A tryptophan on a loop of the target, a NUDIX hydrolase from Roseibium, offers its broad aromatic ring to a 64-residue helical minibinder. Around it lie acidic side chains on a helix, hydrophobic ones near the N-terminus, and a pair of strands joined by a short loop. Structures and outcomes here are all computed, so every statement about binding is a prediction with no affinity measurement behind it.

The target sequence is: MSNIAELVIPQTAALPLRWNSGKPRVLMITSRETRRWVIPKGWLMKGKKPWESARIEACEEAGALGRIHTKPLGTYHYVKTLPRGESCRCEVHVYPLVVERLKKNWRERDERSRRWFSAKKAAKLVSEPELSALLLELAGSRGANLIPGKLRQIS

The starting binder is: SILEVLSMLIKAIKAAQKGKMTAEDAEELMKKSKEELKKEGDRDNKKFFVALYETLKKEVEKNQ

A model of the two together, with the target as the first chain:
């Protein structure tokens, strides 16, 4: 049993996806300060379901529009430590977003780069081991079972 | 600074989870915190503030 008394703060993330020739690709964005490749992520919004919050973050951060799934692909965790030593554990729930359109102008366009990667390459780029594992699982032979009824091409 | 406020909110939430934060203490912290929030320009810090602020409110209400 871990130290359950530690503060856990939920977050939500969208995993923006499309398929090229049957292979999954992931839309990544750069973080604003360290310019690392990440997926759109944010805090829960009052009065909204977690997947709806994730869809909104994907639009604001990445300009990605599409169909969000209500069943999460999985979760990952990280510890956020502030300069004075206080910390919380962030628990991020990851919702697949089947991307139907990319906006050319979006809220954070001037702050972030946006690029498609293979799921396998995306797994190597993210910092969080649990997220990397989810992306590898998506890239594997069982990936189709994780995201039912996916578009294999963008219209 | 906003980073100091975020640290105080985390500390307060942990205290509230243990029943060691009165509604009065929470109210005072939230009032002081608003002034620092007004000065903050970073959207991610503002959103984090709101998440912690709402969490503190919920924890204090459990103790009522």
């Amino acid at each position: 049993m871990s130290n359950i008394a530690e503060l856990v703060i939920p977050q939500t993330a969208a995993l923006p996806l499309r398929w090229n020739s049957g292979k999954p690709r992931v839309l990544m964005i750069t973080s604003r300060e360290t310019r690392r490749w990440v997926i759109p992520k944010g805090w829960l919004m009052k009065g909204k379901k977690p997947w709806e919050s994730a869809r909104i973050e994907a639009c604001e951060e990445a300009g990605a529009l599409g169909r969000i799934h209500t069943k999460p692909l999985g979760t990952y965790h990280y510890v956020k430590t502030l300069p004075r030593g206080e910390s919380c554990r962030c628990e991020v729930h990851v919702y697949p977003l089947v991307v139907e359109r990319l906006k050319k102008n979006w809220r954070e366009r001037d702050e972030r780069s946006r690029r498609w990667f293979s799921a396998k390459k995306a797994a190597k780029l993210v910092s969080e081991p649990e997220l990397s594992a989810l992306l590898l699982e998506l890239a594997g032979s069982r990936g189709a079972n994780l995201i039912p009824g996916k578009l294999r091409q963008i219209s | 600074s906003i980073l100091e406020v975020l640290s105080m909110l985390i500390k307060a939430i942990k205290a509230a989870q243990k029943g060691k934060m009165t509604a009065e203490d929470a109210e005072e912290l939230m009032k002081k915190s608003k002034e620092e929030l007004k000065k903050e320009g970073d959207r991610d810090n503002k959103k984090f503030f709101v998440a912690l602020y709402e969490t503190l409110k919920k924890e204090v209400e459990k103790n009522q």

The binder's first helix runs along target L7 and the stretch from L82 to S87, while its third helix faces target I9 and the tryptophan, W43. Each mutant is built on the current lead, initially the starting binder, and compared with it.

We begin with I13V and R43M. Binder I13, in the first helix, rests against target L7; binder R43, in the third, forms a salt bridge with target E108 but sits near the like-charged R107. The mutant is predicted to be on par with the current lead, which stays. Valine still reaches L7, while methionine finds no lasting partner. Losing an attraction and a repulsion together may cost little.

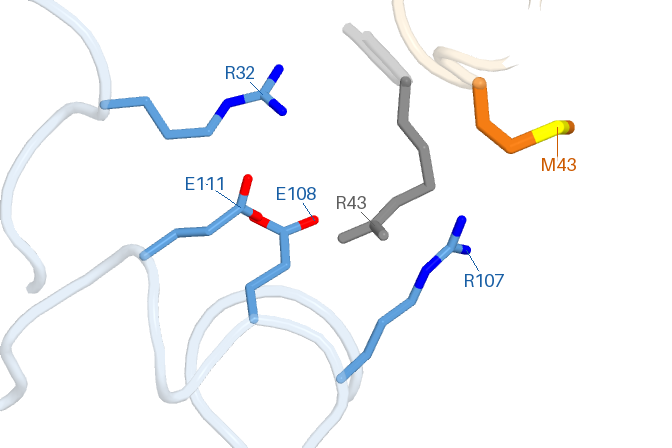
Binder substitution R43M near target R107 and E108, with the old side chain gray, the new one orange and target residues blue. The close-ups each come from a single predicted structure, whose polar contacts are dashed; the text goes by what most predictions agree on, which may be fewer bonds.

Next come K47E and T55S in the third helix. Binder K47 lies against target W43 and pairs with E57 and E60, and binder T55 contacts target I9. The comparison predicts equivalent binding, so neither is kept. Glutamate still lies on W43, though now near the like-charged E57, and serine only grazes L7 and I9. Tolerance of a charge reversal suggests that the lysine's salt bridges contribute little overall.

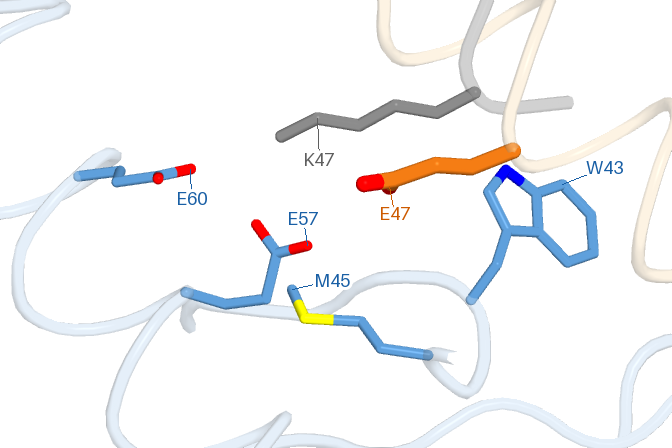
Binder K47E beside target W43, E57 and E60.

S7D and F48W alter both contacting helices. Binder S7 touches target E86, and binder F48 nestles among target W43, K80 and C88. This mutant is expected to bind less readily and is dropped. Aspartate hydrogen-bonds to the target backbone from R84 to E86 but brings negative charge near E86. Tryptophan extends to target C90, while binder K47 loses target E57 and binder L52 loses I9. The larger ring may displace its helix, although either substitution could be responsible.

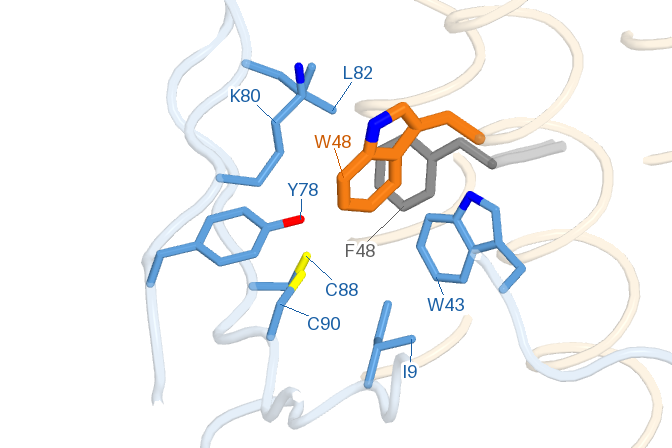
Binder F48W among target W43, K80, C88 and C90.

R43V with F48Y replaces the binder's partner for target E108 and the ring beside target W43. Predicted binding strength is far lower than for the current lead, and both are discarded. Valine makes no stable contact, tyrosine adds target L82 to the ring's neighbors, and binder D42 loses its salt bridge to target R32. Perhaps the hydroxyl is costly to bury, or the branched valine suits the helix poorly.

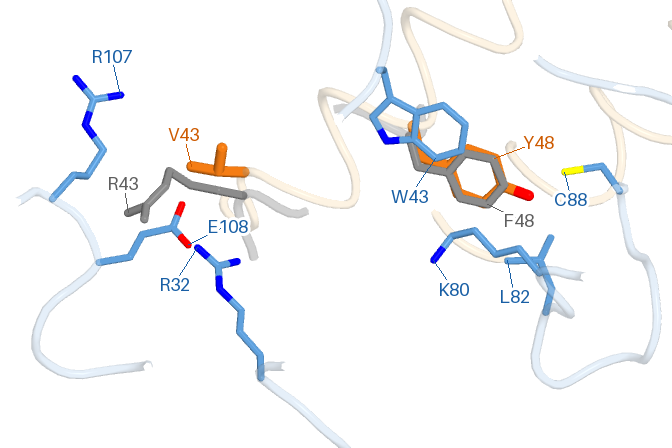
Binder F48Y and R43V with target W43, K80, L82, R107 and E108.

Now take Q17M and D25E. Binder Q17, in the first helix, only brushes target L7, and D25, in the second, has no regular target partner. The change seems to help predicted binding, and this mutant becomes the current lead. Methionine settles against L7, while E25 stays out of contact. A hydrophobic side chain covering the leucine is a plausible reason, but the substitutions are not tested apart.

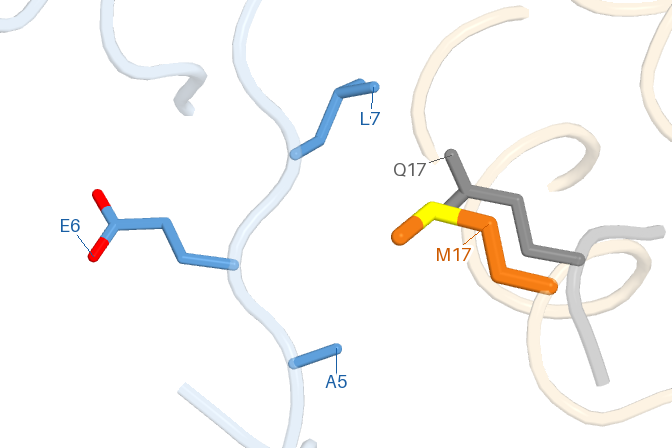
Binder Q17M near target A5, E6 and L7.

R43K alone replaces a binder arginine that leans on target R107 and pairs with E108. The binder ends up with about the same predicted binding, so arginine stays. Lysine loses the salt bridge yet remains near R107, which suggests that the bridge is dispensable.

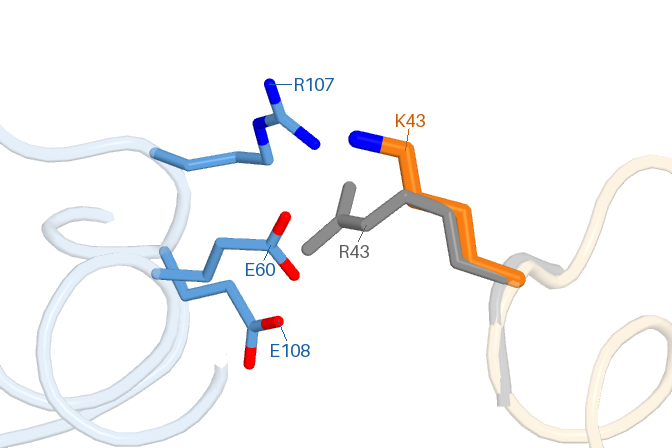
Binder R43K near target E60, R107 and E108.

S7E and M17F change the binder residues touching target E86 and L7, respectively. The result is likely on par with the current lead and is not adopted. Glutamate reaches target L82 and R84, hydrogen-bonding to the latter's backbone, and phenylalanine spreads over target A5, E6 and L7. Meanwhile binder L3, D42 and D44 lose their contacts with target P83, R32 and W43, so gains and losses may cancel.

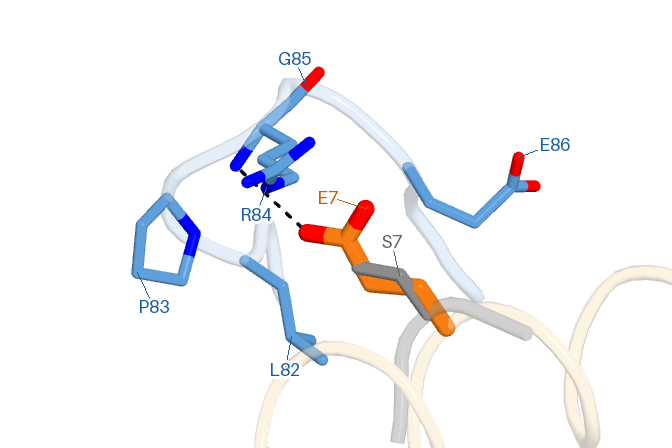
Binder S7E along target L82 to E86.

T55R replaces a third-helix threonine that makes only glancing contact with target L7 and I9. Against the current lead the prediction comes out better, and the mutant takes over. Arginine hydrogen-bonds to the backbone of target V8. As the only substitution, it earns the credit, probably because its long side chain reaches a strand backbone that threonine cannot.

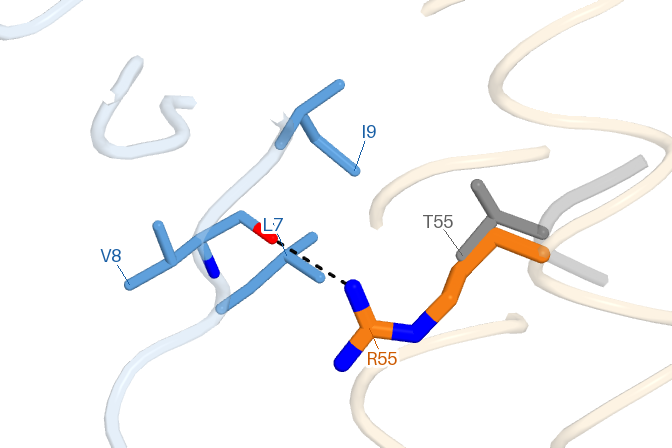
Binder T55R beside target L7, V8 and I9.

F48Y returns, paired with R55A. Binder F48 sits among target W43, K80 and C88, and R55 holds the V8 backbone. The mutant is predicted to bind far less readily and is set aside. Tyrosine keeps the same neighbors, but alanine hardly reaches target I9, and binder E54 loses a salt bridge to target K46. The missing backbone hydrogen bond probably matters, and tyrosine has now appeared in two large setbacks.

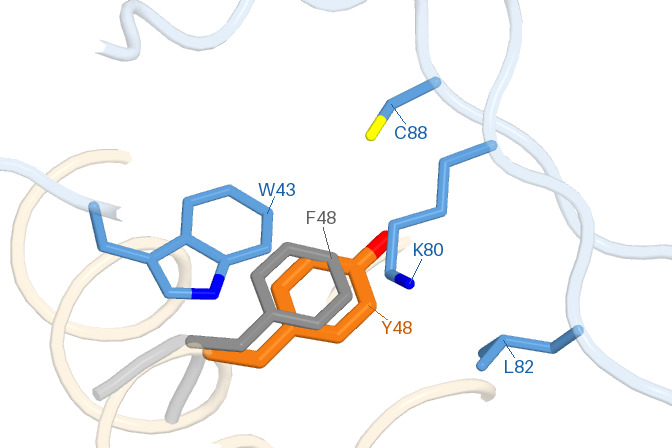
Binder F48Y among target W43, K80, L82 and C88.

Consider D42E with F48N. Binder D42, on a loop, pairs with target R32, while F48 lies against target W43. Predicted binding falls far below that of the current lead, which stands. The mutant cannot be placed reliably on the target, so there are no new contacts to read. Small, polar asparagine would plausibly leave the ring's space unfilled, though D42E may contribute.

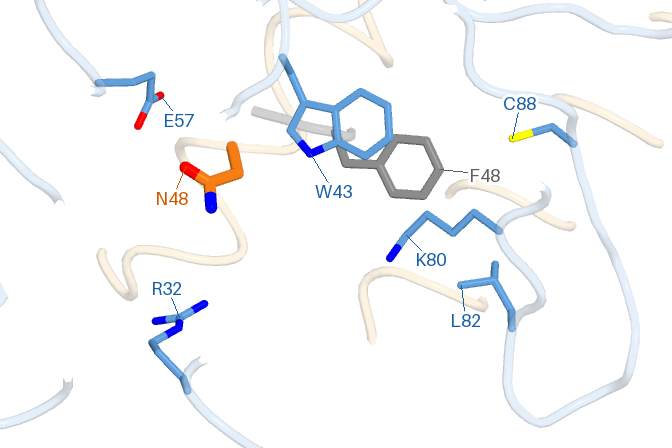
Binder F48N, laid onto the earlier design's pose, near target W43, K80 and C88.

L6A and I10V shorten two first-helix side chains. Binder L6 skims target L82, and I10 lies across target L82, E86 and S87. The change seems to hurt predicted binding and is not kept. Alanine remains marginal, while valine touches L7, L82 and E86 but not S87. Although binder E4 and S7 gain contact with target P83, the smaller side chains probably bury less hydrophobic surface.

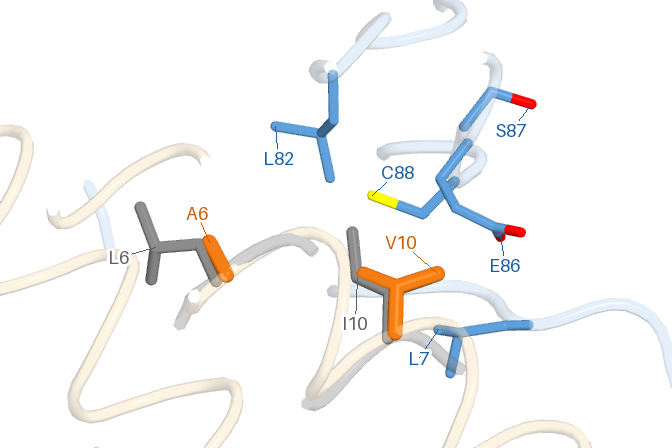
Binder I10V and L6A near target L7, L82, E86 and S87.

L6D and I10L revisit the same binder positions beside target L82. Here the binder ends up with poorer predicted binding, and the current lead holds. Aspartate scarcely meets L82, while leucine keeps the isoleucine's partners and adds C88. Binder S7 and K11 gain polar contacts with target E86, but D44 loses its hydrogen bond to W43. These contacts do not clearly explain the decline.

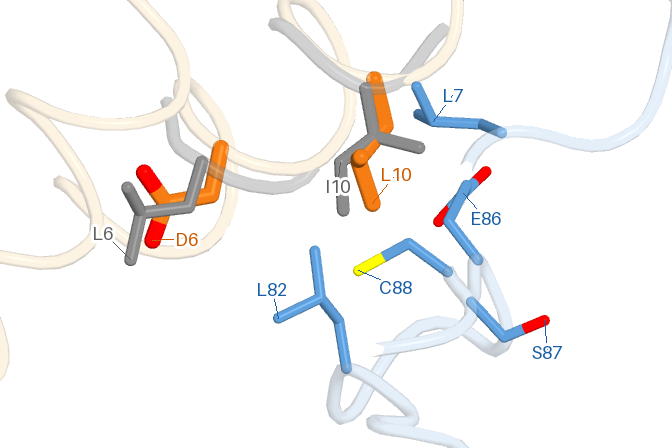
Binder I10L and L6D near target L82, E86, S87 and C88.

L3V and L6H replace the binder leucines that rest on target P83 and skim L82. The mutant is likely level with the current lead, so the leucines remain. Valine still meets P83 and histidine stays peripheral. Position 6 apparently need not be leucine, which casts some suspicion on position 10 in the previous two mutants.

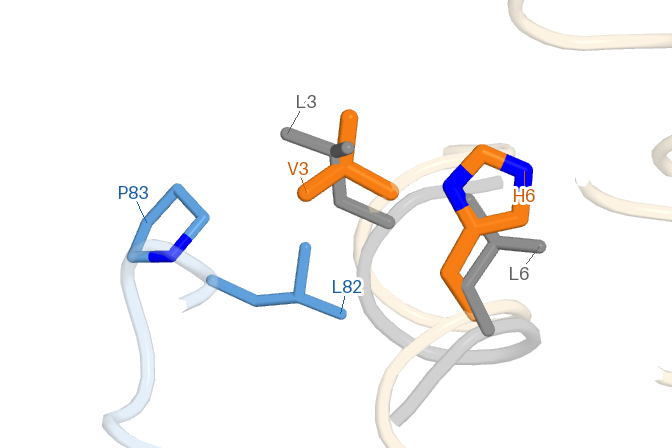
Binder L3V and L6H beside target L82 and P83.

E4Y and F48K remove a first-helix glutamate paired with target R84 and the binder's ring beside target W43. The comparison predicts far worse binding, and both are rejected. No trustworthy bound arrangement emerges. Lysine would put charge into a largely hydrophobic space next to target K80, a likely penalty, though the lost salt bridge could also count.

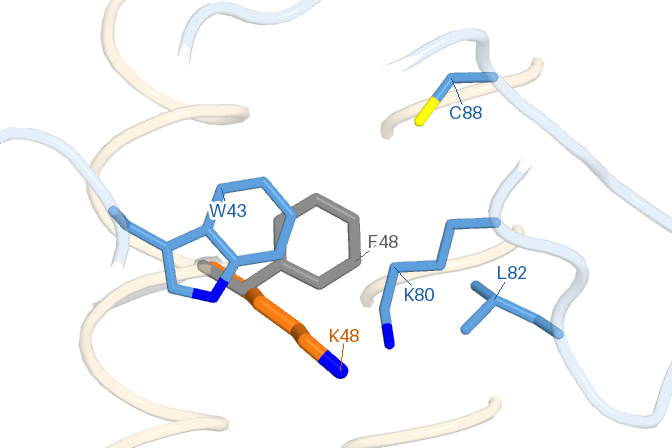
Binder F48K, laid onto the earlier design's pose, near target W43, K80 and L82.

Next are M21F and K47L. Binder M21, on a loop, makes no consistent target contact, whereas K47 lies on target W43 and pairs with E57 and E60. The mutant is expected to bind more readily and becomes the current lead. Leucine gives up the salt bridges and lies against target W43 and M45; F21 stays off the interface. Hydrophobic contact may be worth more here than charge, consistent with the tolerated glutamate, though an indirect effect of F21 remains possible.

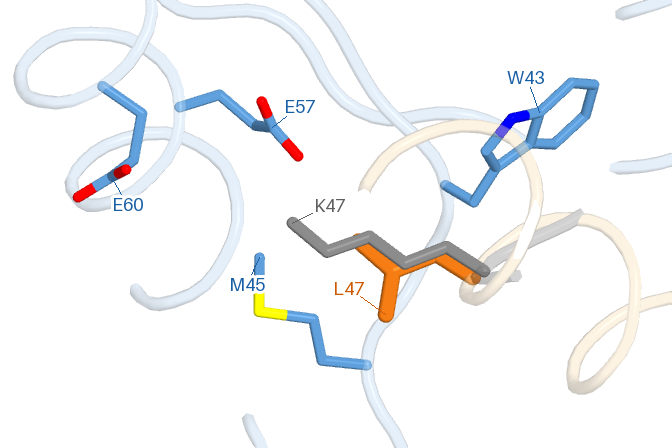
Binder K47L with target W43, M45, E57 and E60.

L6K and F48M replace the binder leucine at the fringe of target L82 and the ring touching target W43 and K80. Predicted binding strength is lower, so neither is carried forward. Lysine now lies against L82 and methionine keeps both partners, but binder I10 loses target S87. Flexible methionine may fill the space less well than a flat ring, although L6K could share the blame.

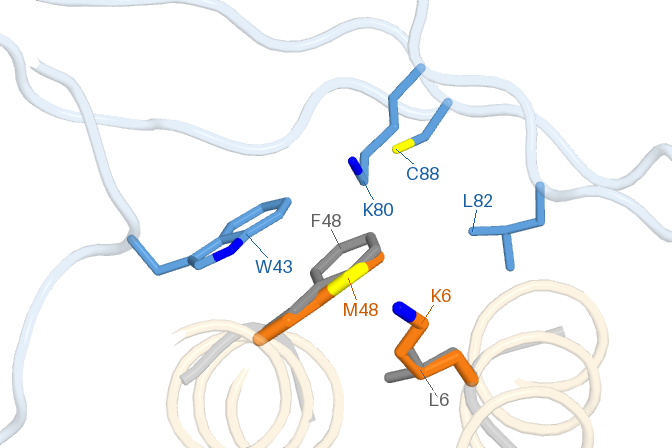
Binder F48M and L6K near target W43, K80 and L82.

The best design overall carries Q17M, M21F, D25E, K47L and T55R, and is predicted to bind far better than the start, with a confidently modelled interface.

Its sequence is: SILEVLSMLIKAIKAAMKGKFTAEEAEELMKKSKEELKKEGDRDNKLFFVALYERLKKEVEKNQ

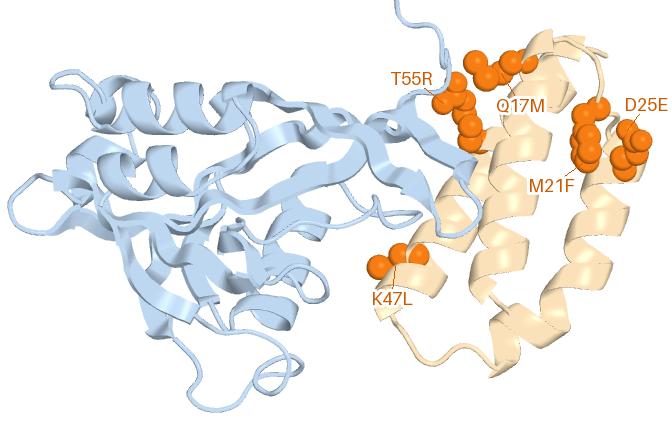
The final complex, with the target pale blue, the binder pale orange and side chains that differ from the start as orange spheres.

The predictions favor a hydrophobic core around target W43: phenylalanine at binder position 48 and leucine at 47, reaching M45. Every mutant replacing F48 fares worse, with polar or charged replacements in the steepest declines, although each also carries a second substitution. Along the target's N-terminal stretch, the predictions favor arginine at binder 55 for the V8 backbone, the one gain isolated to a single substitution, and methionine or a similar hydrophobic residue at 17 over L7. Isoleucine is the safest choice at binder 10, against target L82, E86 and S87.

Binder positions 3, 6, 13 and 43 look more forgiving, and the salt bridges from 43 and 47 appear expendable. On these predictions, avoid enlarging, shrinking or adding polarity to F48, avoid trimming I10 or R55, and do not assume that extra contacts alone bring tighter binding.